Mutations in a minibinder against an Actinomycetota response regulator

The target is a response regulator transcription factor from Actinomycetota.

Target sequence: MPSLRALVCDDYSMVRETIRPLLVEAGFEIIREATLATEAISLAELTQPDVIVLDLSLPGMSGLQAIPILKLVSPRSTVIVFSAYDIWRDACVDAGASTYVDKGDLEALSDVLCRVATKGPVGRITP

Starting minibinder sequence: MSELEELLEEIEEEAEEAFSILMKIIYRKGDTISPEQIEEVIETVMKAVMAEAAQKLREFLKEQQ

Co-folded model of the target and the binder:
Amino acid sequence: MPSLRALVCDDYSMVRETIRPLLVEAGFEIIREATLATEAISLAELTQPDVIVLDLSLPGMSGLQAIPILKLVSPRSTVIVFSAYDIWRDACVDAGASTYVDKGDLEALSDVLCRVATKGPVGRITP
Amino acid sequence: MSELEELLEEIEEEAEEAFSILMKIIYRKGDTISPEQIEEVIETVMKAVMAEAAQKLREFLKEQQ
């Protein structure tokens, strides 16, 4: 069975350290990290992750600007926005994100990660 | 240089970076990307840039009141 791949893009190391165990618990075996949207785009193209956990507030190119580019270079990736800026929720989905999760809601993030992990690795046909 | 000018420069630099990266990716993909995909990704990136610029300027102007 292919290993589940994740990419985390956030410029704050404590956030990435918080997300990493949630990814491990959900079953992601290969985890890459980026601090810039440009890094995330390069890593997404190279590794074709199953999930991308993306912050919006990044130095340089924003996470919102990165979403359509991430979908272009890695079209099968589920993009989960993990942000404190709820005003961008609808814009993120319109740009191609699968969902928006508030940074205050680790349980919601864990639930979404588990859903991605169960849908991807087995290739099951479900409605 | 005013705070507004600094904000405008920041907005321009972020936008330029996003479009530069997008153009390099489109060029590298060559024939594997369709004209419709090119139009859609450019439009979507542009919408994001414009929405963020508008929000940053709105917040700046409210703080000046």
């Amino acid at each position: 069975m292919p290993s589940l791949r994740a990419l985390v893009c956030d410029d704050y190391s404590m956030v990435r350290e918080t997300i990493r165990p949630l990814l491990v618990e959900a079953g992601f075996e290969i985890i890459r990290e980026a601090t810039l949207a440009t890094e995330a785009i390069s890593l997404a193209e190279l590794t074709q992750p199953d999930v991308i956990v993306l912050d919006l507030s990044l130095p340089g190119m924003s996470g919102l600007q990165a979403i359509p580019i991430l979908k272009l270079v890695s079209p099968r990736s589920t993009v989960i926005v993990f942000s404190a800026y709820d005003i961008w929720r609808d814009a993120c989905v319109d740009a191609g994100a699968s969902t928006y999760v508030d940074k205050g809601d680790l349980e919601a993030l864990s639930d979404v990660l588990c859903r991605v992990a169960t849908k991807g690795p087995v290739g099951r046909i479900t409605p | 240089m005013s705070e507004l000018e600094e904000l405008l420069e920041e907005i321009e630099e972020e936008a330029e970076e996003a479009f530069s990266i997008l153009m390099k990716i489109i060029y590298r993909k060559g024939d594997t990307i369709s004209p419709e995909q090119i139009e859609e990704v450019i439009e979507t990136v542009m919408k994001a840039v414009m929405a963020e610029a508008a929000q940053k300027l709105r917040e700046f102007l409210k703080e000046q009141q």

All structures and binding effects described here are computed predictions, not measurements.

1. With I33Q and Q55K in the binder, predicted binding is weaker than for the starting design. Loop residue 33 still touches target L72, and residue 55 in the second helix still lies against target I87 and W88. Both new side chains may be too polar for these hydrophobic partners, but the contacts alone do not explain the loss. The starting design remains the current lead.

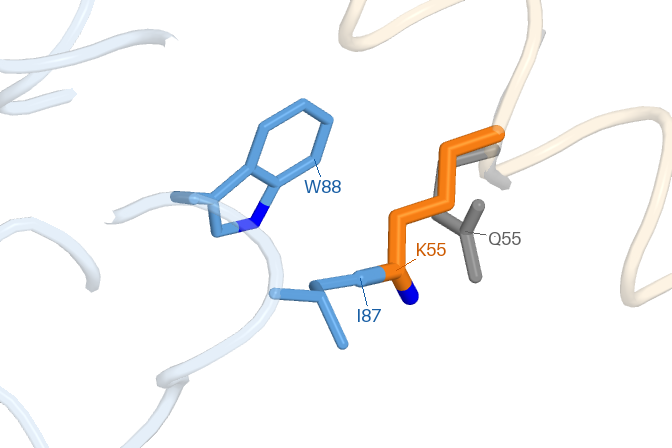
Q55K beside target I87 and W88, with the old side chain in gray, the new one in orange and target residues in blue. These views use one predicted model apiece and draw its polar contacts as dashes; the text goes by what most predictions agree on, which may be fewer bonds.

2. A18T and A48I together raise predicted affinity. On the first helix, T18 keeps the alanine's contacts with target M61 and Q65 and adds a hydrogen bond to Q65. On the second, I48 extends beyond target L64 and Q65 to reach P68. These gains seem to outweigh the contacts lost between binder E17 and target T38 and between binder V45 and target I69. Both mutations are carried forward as the current lead.

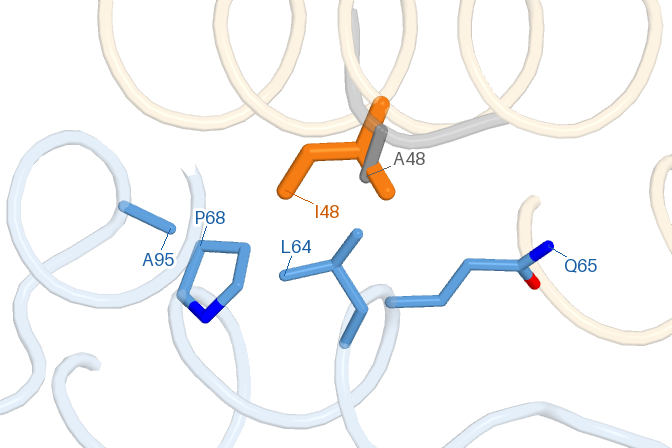
A48I with target L64, Q65, P68 and A95.

3. The pair L22E and R28L is predicted to be severely damaging. In the current lead, these first-helix residues supply a hydrophobic contact with target I69 (L22) and a salt bridge to target E45 (R28). The variant cannot be placed reliably on the target. A carboxylate beside isoleucine, the missing positive charge, or both could be responsible.

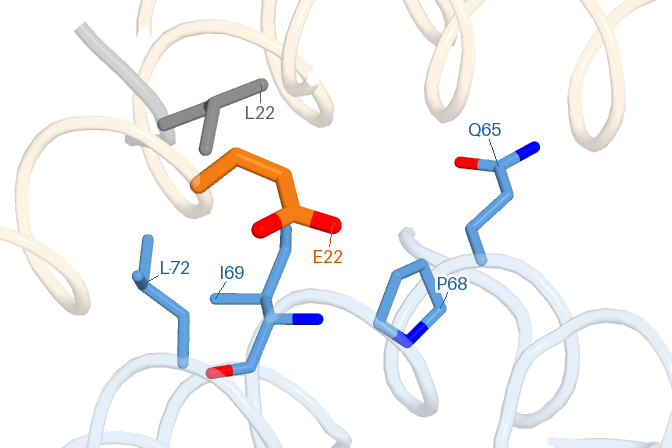
L22E, with the variant superimposed on the earlier design's pose, near target Q65, P68, I69 and L72.

4. Predicted affinity falls with T18S and I48N. S18 preserves the hydrogen bond to target Q65 but no longer rests against M61. N48 forms a hydrogen bond to the backbone of target L64 while giving up its packing against Q65 and P68. The extra polar bond apparently does not make up for the lost nonpolar surface.

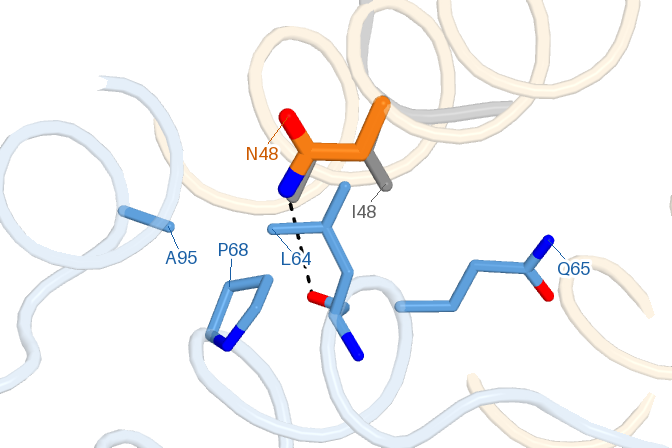
I48N among target L64, Q65, P68 and A95.

5. E17K with K29L leaves predicted binding essentially unchanged. Binder E17 only grazes target T38, G60 and M61, and lysine makes no lasting contact there. L29, also on the first helix, keeps target L72 and adds V73, but binder I25 loses V73 and T18 loses M61. Gains and losses may cancel, and neither mutation is kept.

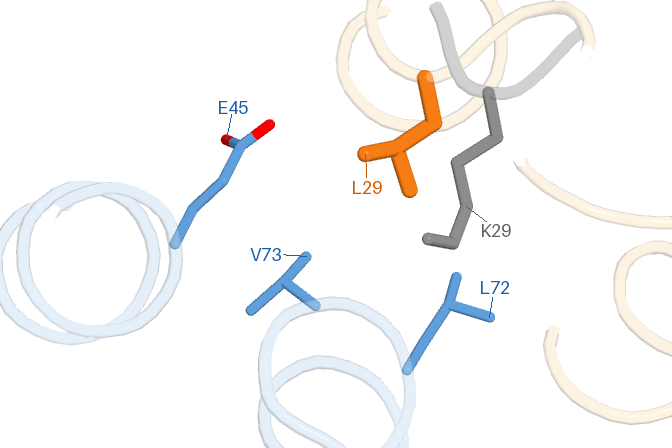
K29L near target E45, L72 and V73.

6. A variant carrying I21L and E52R is predicted to bind more weakly. On the first helix, L21 retains target M61 and exchanges T38 for I41. On the second, E52 hydrogen-bonds to both target S62 and Q65, whereas arginine keeps only the S62 bond, although it still packs against L64 and W88. The longer side chain may fit this pair of polar partners less well.

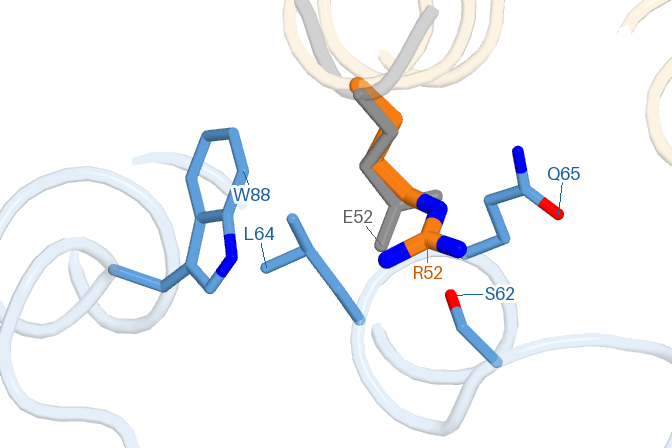
E52R with target S62, L64, Q65 and W88.

7. I21V and T44I are predicted to be tolerated, with no clear gain or loss. The shorter V21 holds target M61 but lets go of T38, which binder E17 now touches. I44, on the second helix, meets the same target residues as threonine, P68 and A95, suggesting that the hydroxyl is dispensable. The current lead stays as it is.

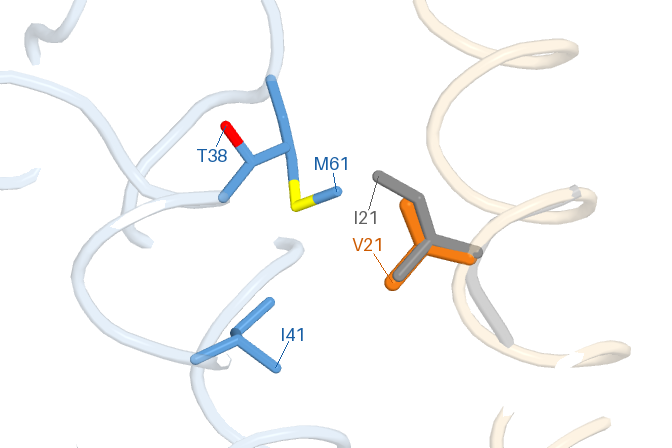
I21V beside target T38, I41 and M61.

8. Combining I21F with E52R makes predicted binding much weaker. No dependable arrangement of the complex emerges, so the new contacts are unknown. This design differs from variant 6 only at binder position 21, which points to phenylalanine as the source of the additional damage. Its rigid ring may be too bulky for the space by target T38 and M61.

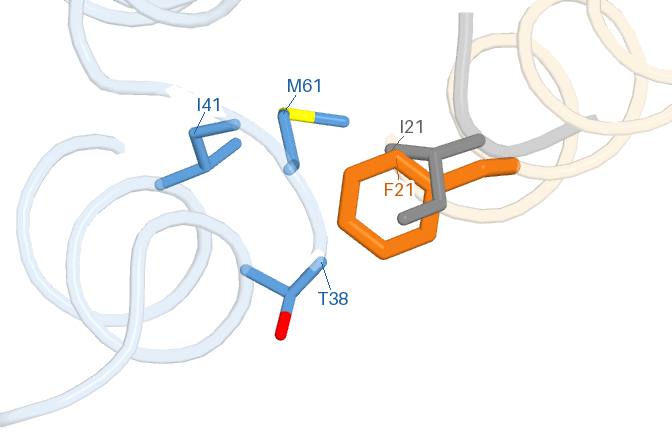
I21F with target T38, I41 and M61.

9. For E17L with E52Q, the predicted effect is positive. L17 settles against target T38, G60 and M61, which glutamate only brushed, plausibly because leucine suits the methionine and the threonine methyl group. Q52 keeps the hydrogen bonds to target S62 and Q65 and the packing against L64 and W88, now without a charge. Binder E14 also gains a hydrogen bond to S62. The two mutations' shares cannot be separated, and both enter the current lead.

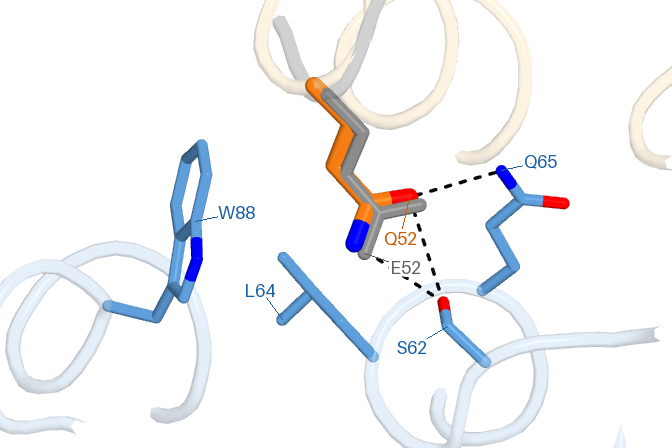
E52Q among target S62, L64, Q65 and W88.

10. Introducing L17F and R28W lowers predicted affinity. F17 still meets target T38 and M61 but loses G60, while W28 gives up the salt bridge to target E45 and finds no stable partner. Binder E14 also loses its M61 contact and its hydrogen bonds to S62. The ring at position 17 may unsettle this neighbor one helical turn away, though the lost salt bridge could matter as much.

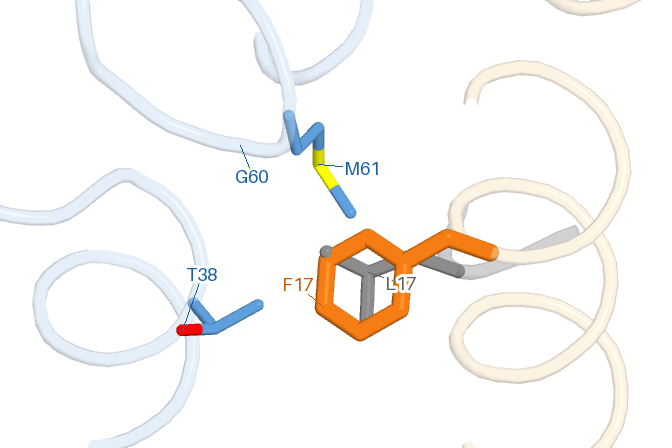
L17F next to target T38, G60 and M61.

11. The predicted effect of E14P with L17Y is negative. In the current lead, E14 on the first helix lies against target G60, M61 and Q65 and hydrogen-bonds to Q65 and to the side chain and backbone of S62. Proline has no side-chain group to replace these bonds and only skims G60 and Q65. Y17 retains just T38, so both positions largely release the target loop spanning G60 to S62.

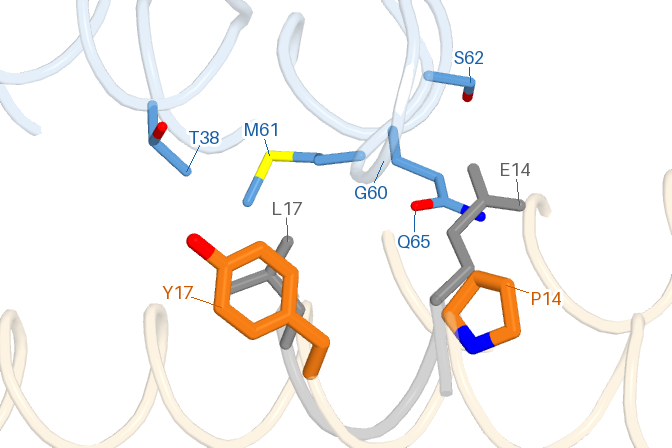
E14P and L17Y with target T38, G60, M61, S62 and Q65.

12. With T18Y and L22Y, predicted affinity falls sharply. The current lead sets binder T18 against target M61 and Q65, and binder L22 against I69. The variant yields no trustworthy binding geometry. Two large rings on successive turns probably crowd the first helix away from the target, although either one might be enough.

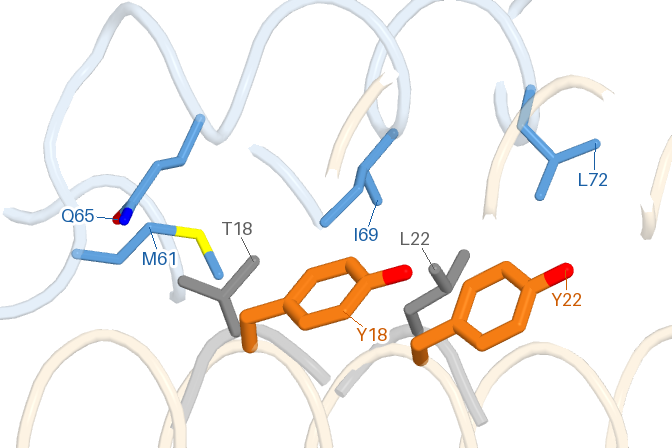
T18Y and L22Y near target M61, Q65, I69 and L72.

13. T18V plus I48V gives weaker predicted binding. V18 resembles threonine in shape and still packs against target M61 and Q65, but it has no hydroxyl to bond with Q65. V48, one carbon smaller than isoleucine, no longer reaches target P68. Binder E14 also loses its hold on M61 and S62. Together with variants 2 and 4, this suggests that the hydroxyl, the reach to P68, or both are valuable.

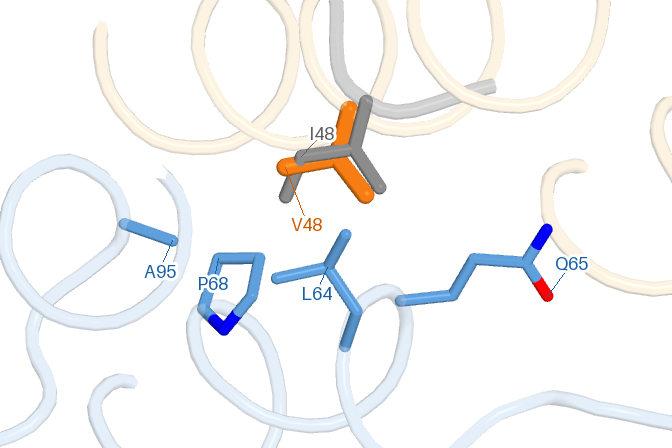
I48V beside target L64, Q65, P68 and A95.

14. The mutations V41M and V45W are predicted to be highly damaging. Both sit on the binder's second helix, where M41 preserves valine's contacts with target P68 and L72. W45 leaves P68 to pack against and hydrogen-bond with Q65. Meanwhile, binder V49 loses Q65 and L17 loses T38 and M61. Tryptophan's bulk is the likelier cause, since it could shift both helices, but it is not tested alone.

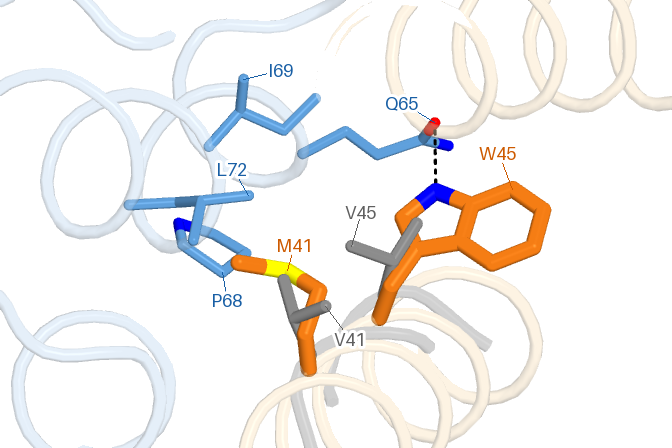
V41M and V45W with target Q65, P68, I69 and L72.

15. When E14P is paired with A51V, the design is predicted to bind more weakly. P14 again lacks the hydrogen bonds to target S62 and Q65, and binder L17 slips off G60 and M61. On the second helix, V51 touches target W88 as alanine does, and I48 gains A95. Proline, which also tends to disrupt helices, is the probable liability because it appears here and in variant 11.

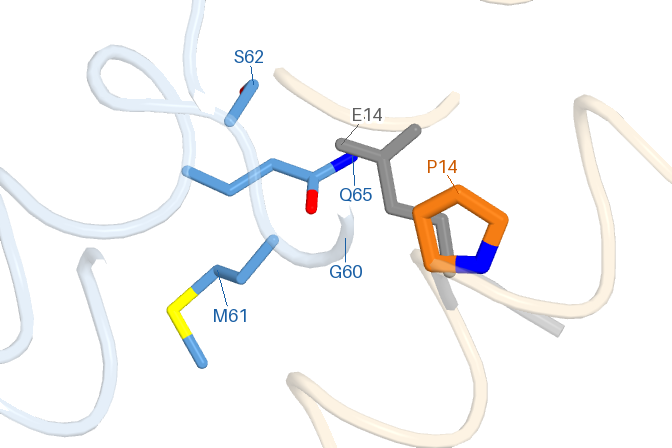
E14P near target G60, M61, S62 and Q65.

16. Predicted binding is far weaker with V45D and E59G. Binder D45 loses valine's packing against target P68 and makes only a glancing contact with Q65, while binder E14 loses Q65 and L22 loses I69. Position 59 has no persistent target contact before or after. A charge in a largely nonpolar site is the most plausible cause, although glycine may also loosen the second helix.

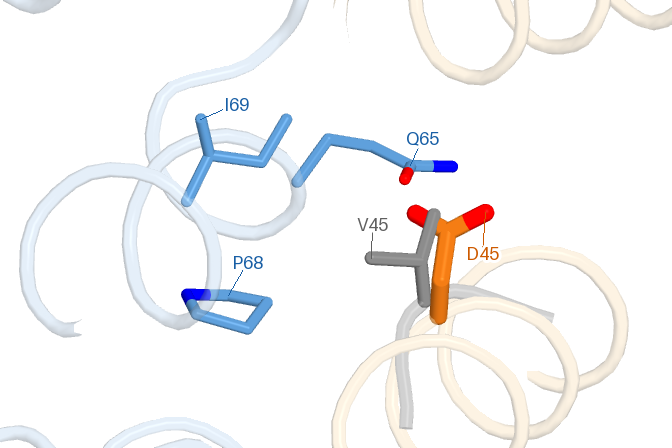
V45D by target Q65, P68 and I69.

17. L17R together with Q55K has a negative predicted effect. R17 gives up target T38 and scarcely reaches G60 and M61, and binder E14 loses a hydrogen bond to S62. Like glutamate and lysine, arginine engages this patch poorly. K55 still lies against target I87 and W88, and as in variant 1, its own contribution is unresolved.

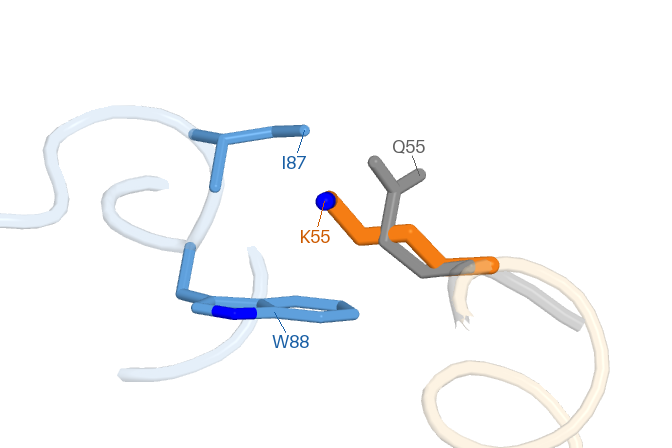
Q55K alongside target I87 and W88.

18. Predicted affinity drops with Q52A and E59N. A52 cannot form the hydrogen bonds to target S62 and Q65 and makes only marginal contact with L64, Q65 and W88. Binder residues L17, T18 and I33 each lose a contact too, although I48 gains A95. Position 59 remains without a steady partner, so shortening residue 52 is the likelier explanation.

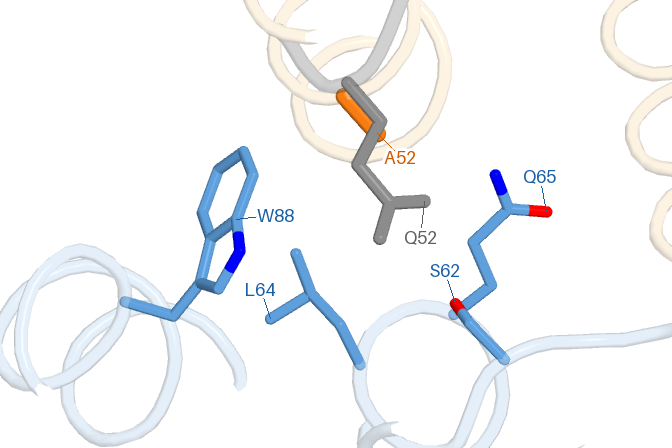
Q52A with target S62, L64, Q65 and W88.

The best design overall is variant 9, which carries E17L, A18T, A48I and E52Q. Its interface is modelled with confidence, and it is predicted to bind much more tightly than the starting design.

Final minibinder sequence: MSELEELLEEIEEEAELTFSILMKIIYRKGDTISPEQIEEVIETVMKIVMAQAAQKLREFLKEQQ

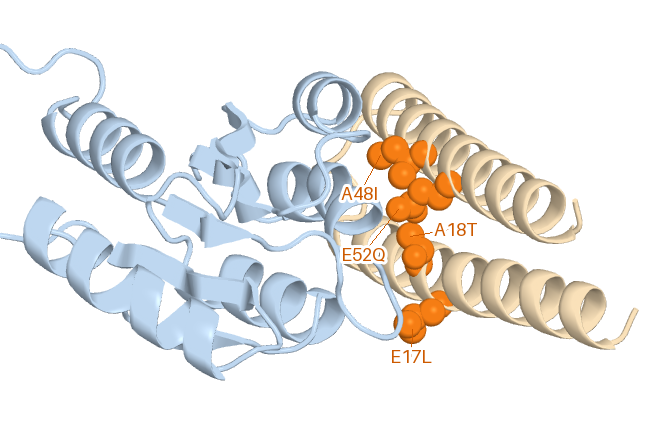
The whole final complex, with the target in pale blue, the binder in pale orange and the side chains that differ from the start as orange spheres.

Against this target, the predictions favor two helices that combine close aliphatic packing with hydrogen bonds to target S62 and Q65. Those bonds come from binder E14, T18 and Q52, which calls for polar side chains of suitable length, with threonine's methyl group also able to pack. Leucine is favored at binder position 17, over target T38, G60 and M61, and isoleucine at 48, against L64, Q65 and P68. Because mutations come in pairs, these individual preferences are inferences.

The rest of the modelled interface favors modest hydrophobic residues at binder positions 21, 22, 25, 33, 41 and 45, covering target M61, P68, I69, L72 and V73. The better designs also keep binder R28 opposite target E45, A51 against W88, and Q55 against I87 and W88. Positions 29 and 44 appear more permissive, and valine seems acceptable at 21.

The predictions argue against aromatic rings at binder positions 17, 18, 21, 22 and 45, acidic residues at 22 and 45, and charged residues at 17. They also disfavor proline at 14, a smaller side chain at 48, and either alanine or arginine at 52.